# Fitting a nanobody to the helices and loop of TerB

A binder for this site on the tellurite resistance protein TerB, from Flavobacteriaceae, faces two kinds of chemistry at once. Helices present nonpolar side chains mixed with lysines and small polar groups, while the loop between them exposes an aspartate and stretches of backbone. Covering nonpolar surface is generally favorable, but polar groups that lose their water need new partners.

Target sequence: MKPSQNTIISFYENLGKLFYAIAAADNVVEDVEFNVLKETVKNKWTKIDHIDDDFHSDAAYQIETVFDWLNNEGFSDSKTCYNEFIDFKREHPSLFTEETKSLIIQTATKIAASVADLNKSELMLVAKLSIEFKKTD

Starting nanobody: QLQLVESGGGLVQAGGSLRLSCTASGSAFQMGWFRQGPGKEREFVASIGWSGGRIYYVDSVKGRFTISRDNAKNTLYLQMNSLKSEDTAVYYCAAVRSLNGVYTFHWGKGTRVTVSS

Modelled complex:
């Protein structure tokens, strides 16, 4: 079953929420965290499986667009963004293939490690995410 | 894939001590301990960076637990002193590995610690 274009856009927007939640775990987002995300979107997310047209490539850039918007609004809460991502994942489990889950964990961990080793808040979120992805859908 | 094998768990009376070990099959950027008590979610206990710096503890174990690592042996330790019944849990080793700019997160299979009153 093929998802609608709106569902595909929502998938990438919710990834933006997740990666913002990781970067903002201690309420401070560093420029290097956003730069790591932009590089990873360009090099990995635009090239993920079953994306082979301009729509899917352009849709992947919603990851960094949503991240940047959340970082600039001043009302964005890491816990809320994480929970919204989890709600989306649980509503759309078929979108989360093993390849996609692996790239999500790699991206989240790279963002969290970009300043220094992961702090307590970042480790807890990456660990929670890892456990969520091991649950049977 | 990085393999993590914990050991050192067991039954101990309250006030006692245990030393947990976790041997990794290769080097890890950052290592730590999590635990899961009966009917609870897995929670953070402690973490340590590559150089032995940037040590973090959950508040409930500060002053009682000491995390350390031996990079030559790819081994992580948790010295647990003044154990309490609420420390009863399966303790999991976790590691962040960085290989050629790719970051991965790994779990061990756990070691059981039971603190009896």
């Amino acid at each position: 079953m093929k998802p609608s274009q709106n569902t595909i856009i929502s998938f990438y927007e919710n990834l933006g929420k997740l990666f913002y939640a990781i970067a903002a775990a201690d309420n401070v987002v560093e420029d290097v965290e956003f730069n790591v995300l932009k590089e990873t979107v360009k090099n990995k997310w635009t090239k993920i499986d079953h994306i082979d047209d301009d729509f899917h490539s352009d849709a992947a850039y919603q990851i960094e667009t949503v991240f940047d918007w959340l970082n600039n609004e001043g009302f964005s809460d890491s816990k809320t963004c994480y929970n919204e991502f989890i709600d989306f994942k649980r509503e759309h489990p078929s979108l989360f293939t093993e390849e996609t889950k692996s790239l999500i964990i790699q991206t989240a961990t790279k963002i969290a490690a970009s300043v220094a080793d992961l702090n307590k808040s970042e480790l807890m979120l990456v660990a929670k995410l890892s456990i969520e992805f091991k649950k049977t859908d | 894939q990085l393999q993590l094998v914990e050991s050192g768990g067991g039954l101990v009376q309250a006030g006692g001590s245990l030393r947990l070990s976790c041997t990794a099959s290769g080097s890890a950027f950052q290592m730590g301990w999590f635990r899961q008590g009966p009917g609870k979610e897995r929670e953070f206990v402690a973490s340590i960076g590559w150089s032995g710096g940037r040590i973090y503890y959950v508040d409930s174990v500060k002053g009682r637990f000491t995390i350390s690592r031996d990079n030559a042996k790819n081994t992580l330790y948790l010295q647990m002193n003044s154990l309490k019944s609420e420390d009863t849990a399966v303790y999991y080793c976790a590691a962040v590995r960085s290989l050629n700019g790719v970051y991965t997160f790994h779990w061990g299979k756990g070691t059981r610690v039971t603190v009896s009153s």

Nothing here is measured in a lab: the structures are computed, and each effect is judged from a model's assessment of the interface. Numbering runs sequentially along each chain and follows no antibody scheme.

The site comprises a helical stretch from target Ile105 to Ala113, a loop from Ala116 to Asn119, and another helical stretch from Lys120 to Lys134. The nanobody meets it with framework residues and its variable loops, CDR1, CDR2 and CDR3. Each design makes one swap in the baseline, meaning the best nanobody so far.

## CDR3 and the first helix

Problem: Binder Ser98 lies in CDR3 and has no lasting contact with TerB. What does S98N do?

Solution: It gives a predicted gain, and Asn98 joins the baseline. The asparagine makes no lasting contact either, so the contacts do not explain the improvement.

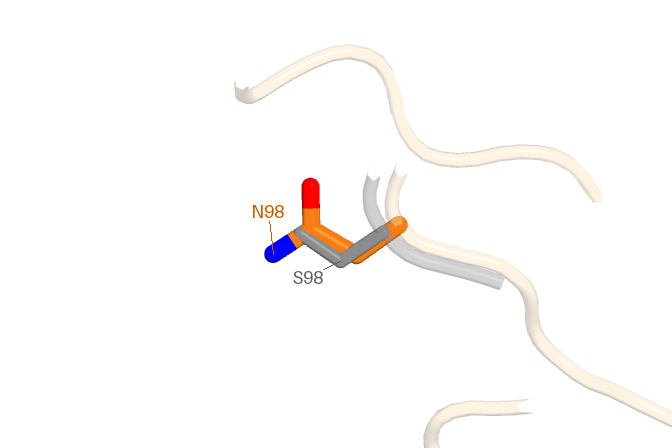
Close-up of S98N, with the old side chain gray and the new one orange; target residues, blue in other close-ups, are too distant to be drawn. Here and below, any dashes link polar atoms that lie close in one sampled model; only those that persist from model to model count as bonds in the text.

Problem: Binder Tyr103, also in CDR3, rests against target Thr109, Lys110 and Ala113. How does Y103L fare?

Solution: The predicted loss is large, and the model cannot place the binder with confidence. Leucine is nonpolar, but probably lacks the reach and flat face that let a ring cover this patch of helix.

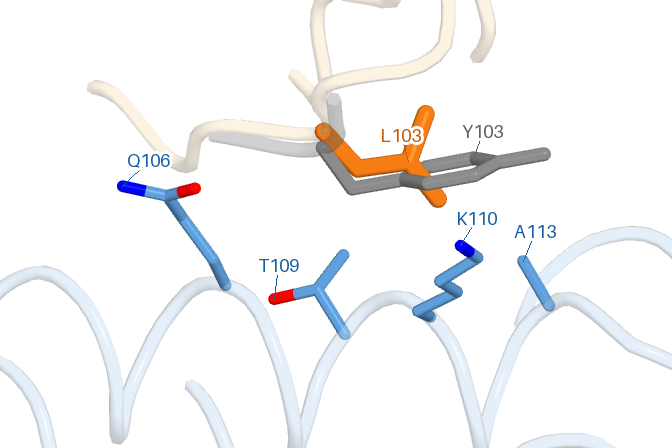
Y103L beside target Gln106, Thr109, Lys110 and Ala113.

Problem: Next along CDR3, binder Thr104 only grazes target Gln106. What follows from T104M?

Solution: This swap is predicted to diminish binding. Despite its length, methionine finds no stable partner on TerB. A small polar side chain may better suit this spot at the edge of the interface.

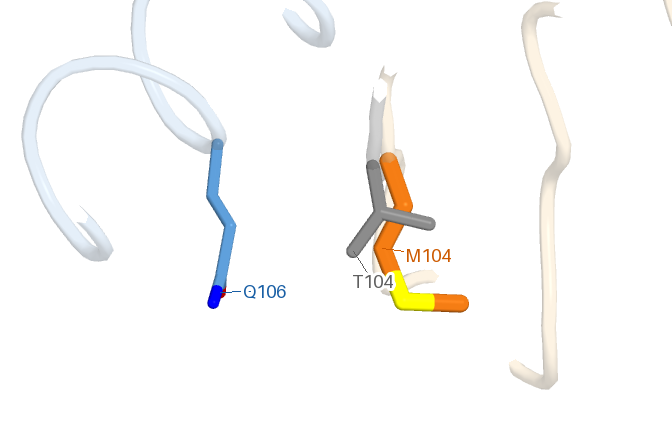
T104M near target Gln106.

Problem: Y103E puts a carboxylate where the binder's ring meets target Thr109, Lys110 and Ala113. What is the effect?

Solution: A large predicted loss results, with no reliable arrangement of the complex. Glutamate could in principle pair with Lys110, but any such attraction apparently cannot replace the ring's packing.

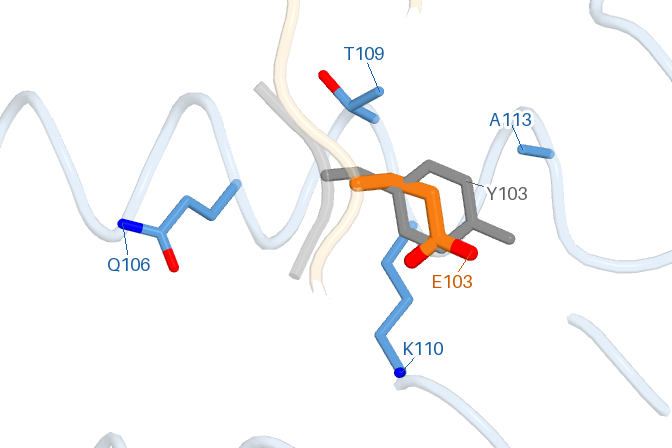
Y103E with target Gln106, Thr109, Lys110 and Ala113.

## The target loop and its flanking helices

Problem: Binder Arg54, in CDR2, lies against target Ala116 and Asp117. What happens when R54E reverses its charge?

Solution: The reversal is predicted to diminish binding. Glu54 loses Ala116 and only brushes Asp117, while binder Phe29 and Val96 lose their respective contacts with target Ala113 and Thr109. Repulsion between the carboxylates is a likely cause.

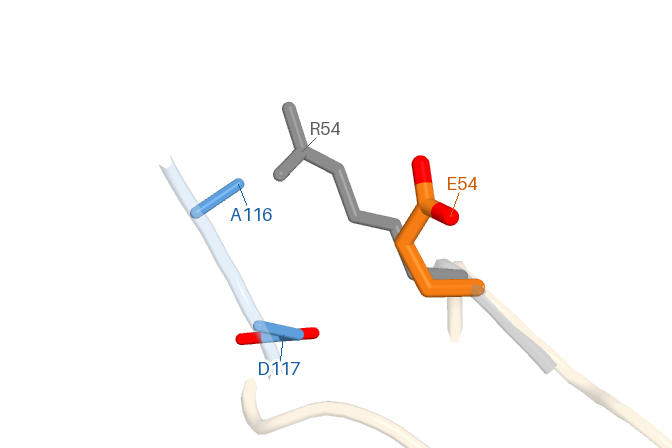
R54E beside target Ala116 and Asp117.

Problem: Binder Phe105, in CDR3, covers target Leu123, Val126, Ala127 and Ser130 on the second helix. How does F105I compare?

Solution: It brings a large predicted loss and leaves the binder's placement uncertain. The smaller, branched isoleucine probably cannot span neighboring helical turns as the ring does.

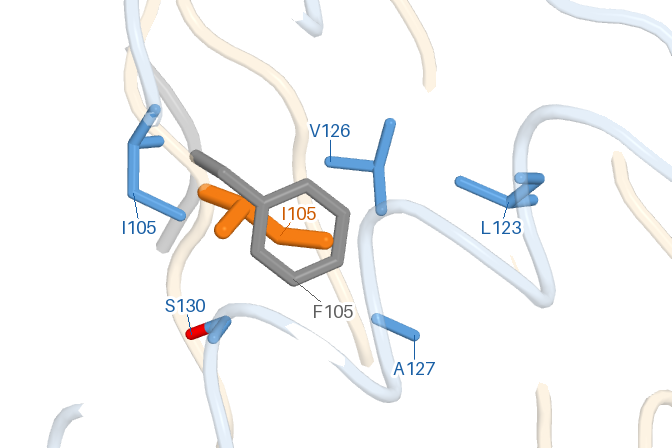
F105I among target Ile105, Leu123, Val126, Ala127 and Ser130.

Problem: Binder Phe29, in CDR1, contacts target Ala113 and Asp117. What comes of adding a hydroxyl through F29Y?

Solution: The outcome is a predicted loss. Tyr29 still meets Asp117 and now hydrogen-bonds to it, and binder Val96 picks up target Leu118, but the Ala113 contact disappears. The new bond may not repay the lost packing and the cost of stripping water from the hydroxyl.

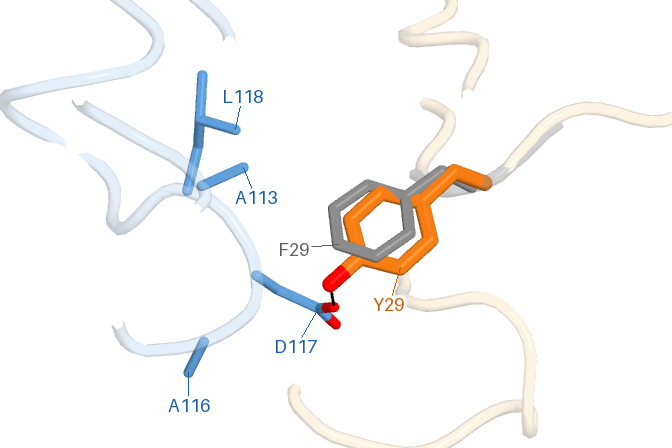
F29Y with target Ala113, Ala116, Asp117 and Leu118.

Problem: Binder Val102, in CDR3, leans on target Gln106. What does the more polar side chain of V102T do?

Solution: Predicted binding is about the same, and the baseline keeps valine. Threonine has a similar shape and also meets Gln106, which suggests that this contact tolerates some polarity.

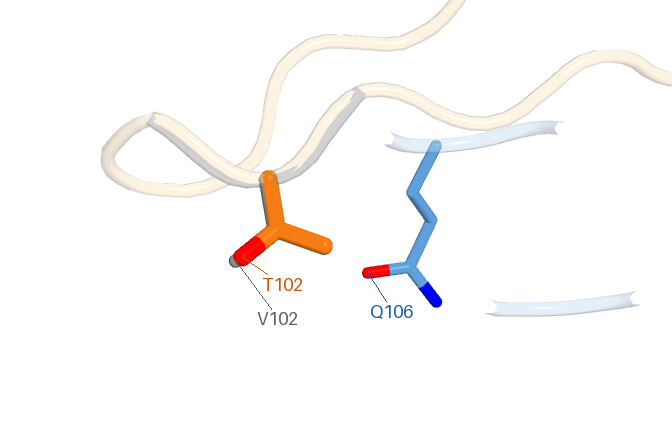
V102T next to target Gln106.

Problem: Y103F removes the hydroxyl from the binder ring that lies on target Thr109, Lys110 and Ala113. How does this design rank?

Solution: It is roughly neutral for predicted binding, so Tyr103 stays. Phenylalanine keeps the same partners, and binder Tyr56 adds a contact with target Lys120. Set beside the leucine and glutamate designs, this points to the aromatic ring as the important feature.

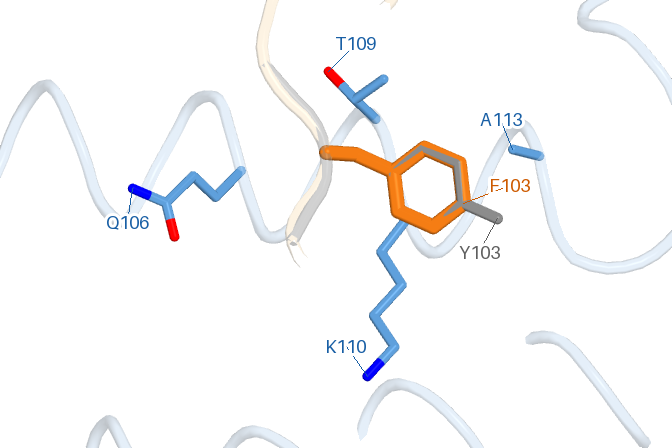
Y103F against target Gln106, Thr109, Lys110 and Ala113.

Problem: Binder Gln30, in CDR1, sits against target Asp117 and Leu118 and hydrogen-bonds to the Leu118 backbone. What does Q30I do?

Solution: It is predicted to diminish binding sharply, and no dependable complex emerges. Isoleucine's side chain cannot form hydrogen bonds, so it probably leaves that part of the target backbone without a partner.

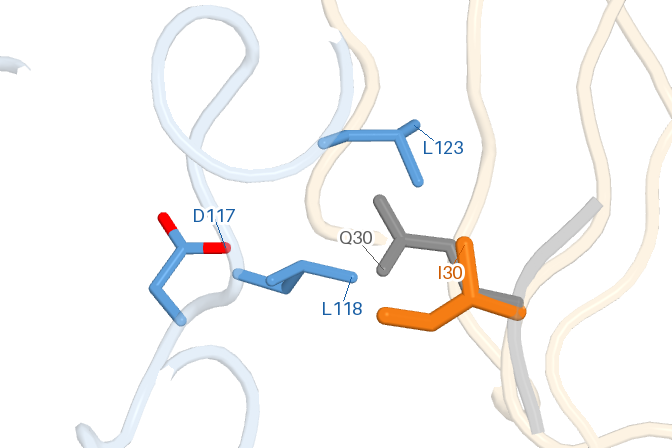
Q30I near target Asp117, Leu118 and Leu123.

Problem: F105V places valine where the binder's phenylalanine meets target Leu123, Val126, Ala127 and Ser130. What is the result?

Solution: The design shows a large predicted loss, and the model settles on no convincing way to dock it. Valine is smaller still than isoleucine, supporting the inference that this surface needs a broad side chain.

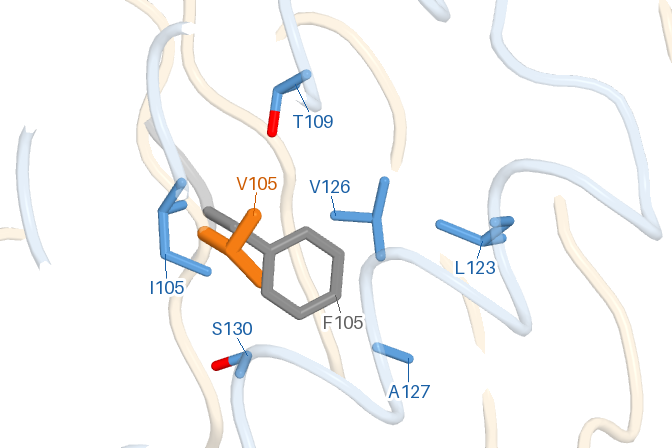
F105V among target Ile105, Thr109, Leu123, Val126, Ala127 and Ser130.

## In and around CDR1 and CDR2

Problem: Binder Ala28, in CDR1, has no persistent contact with TerB. How does A28V fare?

Solution: It is predicted to boost binding, and the baseline now carries Val28 along with Asn98. Valine also makes no persistent contact. It might influence how the neighboring binder residues Phe29 and Gln30 are held, but the contacts offer no explanation.

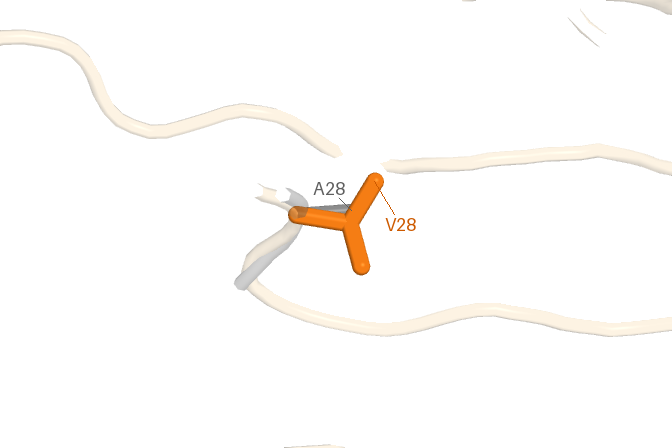
A28V, with no target residue near enough to be drawn.

Problem: Binder Gly52, in CDR2, does not consistently touch the target. What happens when G52S gives it a side chain?

Solution: A predicted gain follows, and Ser52 is carried forward. The serine hydrogen-bonds to target Asp117, and binder Arg54 regains a salt bridge to that aspartate that is also present in the starting model. A carboxylate can accept several hydrogen bonds, so serine and arginine plausibly hold it together.

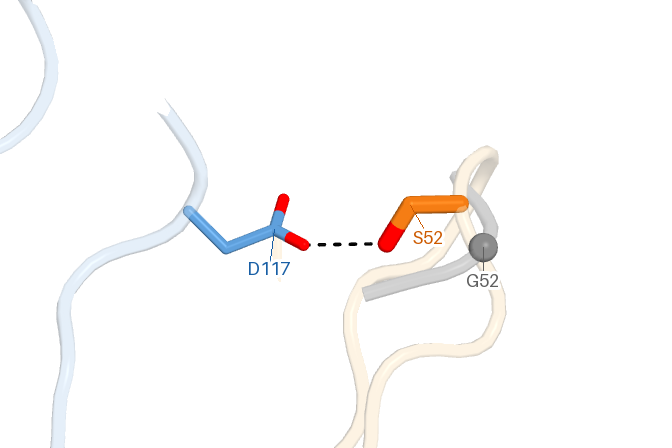
G52S beside target Asp117.

Problem: Binder Ser47, on the strand leading into CDR2, makes only glancing contact with target Leu123. What does S47P do?

Solution: The swap yields a predicted loss. Proline sits more fully against Leu123, but the salt bridge from binder Arg54 to target Asp117 is gone. Proline restricts the backbone and lacks an amide hydrogen, so it may distort the strand and shift CDR2.

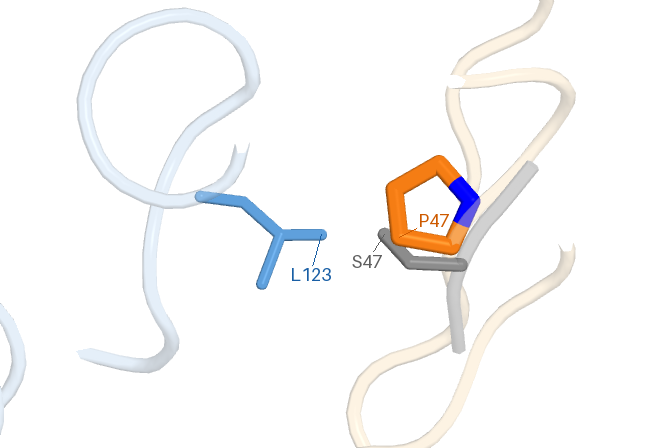
S47P near target Leu123.

## Where CDR3 and CDR1 meet the target

Problem: In the current baseline, binder Phe105 contacts target Val126, Ala127 and Ser130. How does F105W compare?

Solution: There is essentially no predicted change, and Phe105 remains. Tryptophan keeps those partners and also reaches target Leu123. The surface seems to accept either aromatic side chain, with no evident reward for the larger one.

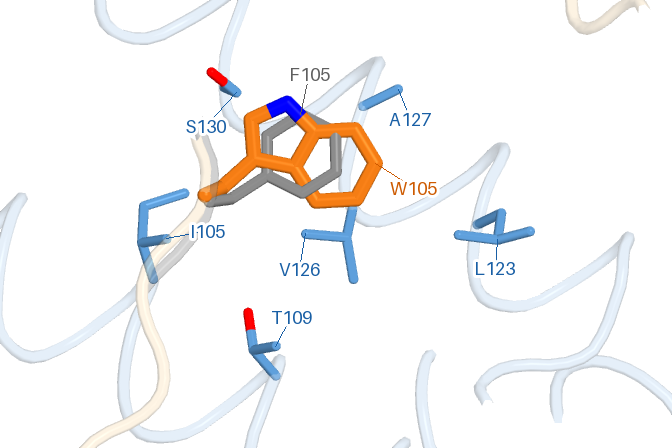
F105W among target Ile105, Thr109, Leu123, Val126, Ala127 and Ser130.

Problem: Q30V replaces the binder glutamine that touches target Asp117 and Leu118 and bonds to the latter's backbone. What is the effect?

Solution: It is predicted to diminish binding. Val30 loses the hydrogen bond and only skims target Asp117, Leu118 and Leu123. Binder Phe29, Tyr56 and Phe105 gain contacts with target Leu118, Lys120 and Leu123, respectively, without making up the difference. As with isoleucine, the loss of glutamine's amide and reach is the likely cause.

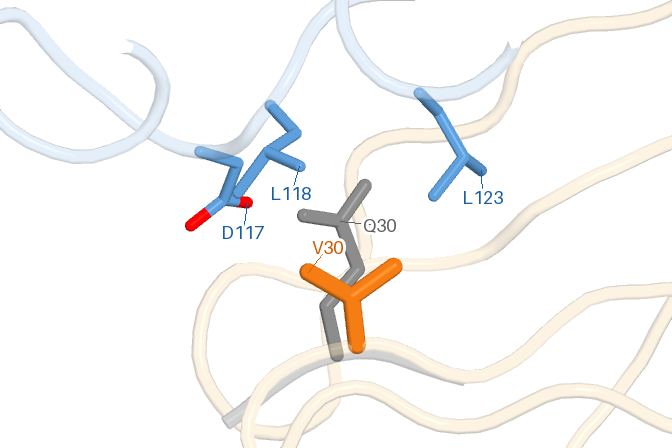
Q30V with target Asp117, Leu118 and Leu123.

Problem: Binder Thr104 lightly touches target Gln106. What follows from T104I, which keeps the branched shape and trades the hydroxyl for hydrocarbon?

Solution: This is a predicted loss, and Ile104 holds no steady contact with TerB. Since methionine also falls short, threonine's hydroxyl or small size may help CDR3 keep its shape, though the contacts cannot settle the matter.

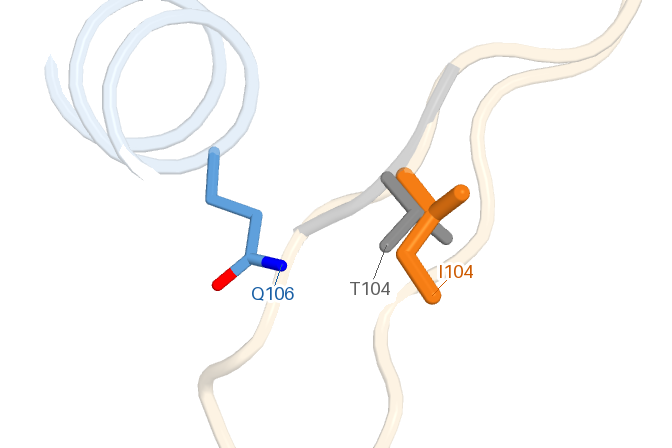
T104I beside target Gln106.

Problem: Binder Val96, near the start of CDR3, rests on target Thr109. How does V96W fare?

Solution: The larger side chain is predicted to diminish binding, so Val96 stays. Tryptophan leaves Thr109 for target Leu118 and Leu123. Binder Phe29 trades target Asp117 for Leu118, and binder Phe34 loses target Leu123. The bulky ring probably displaces neighbors that already fit well.

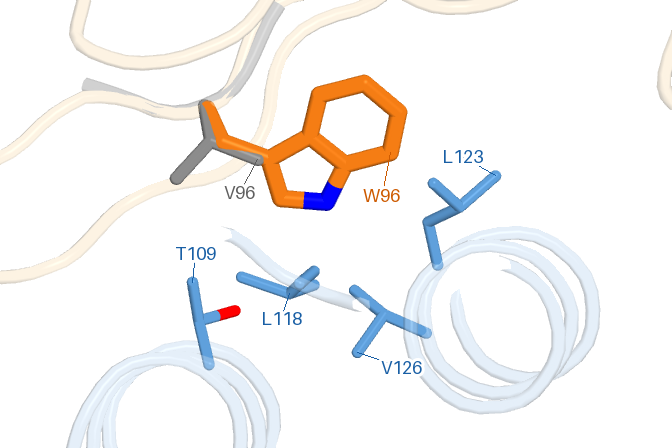
V96W among target Thr109, Leu118, Leu123 and Val126.

## The whole interface

The best design combines S98N, A28V and G52S. It shows a large predicted gain over the start, and its interface is modelled with confidence.

Final nanobody: QLQLVESGGGLVQAGGSLRLSCTASGSVFQMGWFRQGPGKEREFVASIGWSSGRIYYVDSVKGRFTISRDNAKNTLYLQMNSLKSEDTAVYYCAAVRNLNGVYTFHWGKGTRVTVSS

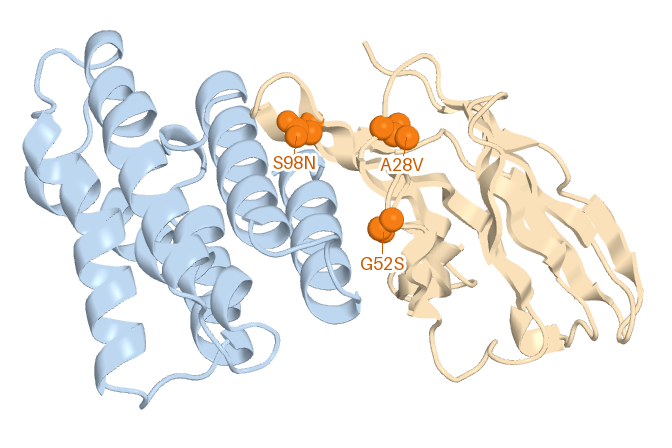
The final complex, with TerB pale blue, the nanobody pale orange and the side chains changed by A28V, G52S and S98N as orange spheres.

On the helices, the predictions favor aromatic rings at binder positions 103 and 105. Tyrosine or phenylalanine at 103 covers target Thr109, Lys110 and Ala113, while phenylalanine or tryptophan at 105 covers target Val126, Ala127 and Ser130. Binder Phe34, Arg42, Phe44 and Trp107 also line the second helix, although no swap tests them.

At the target loop, they favor well-placed polar partners: binder Gln30 for the backbone of target Leu118, and binder Ser52 and Arg54 for target Asp117. Nearby on the binder, phenylalanine is preferred to tyrosine at 29, and position 102 accepts valine or threonine. Binder Val28 and Asn98 are favored for reasons the contacts do not reveal.

The swaps to avoid, by these predictions, are those that remove the ring at binder position 103 or 105, replace Gln30 or Thr104 with a nonpolar residue, or put an acid at 54, proline at 47 or a bulky ring at 96. Several of these add contacts and still give a predicted loss, so a new contact has to be weighed against the packing and polar bonds it displaces.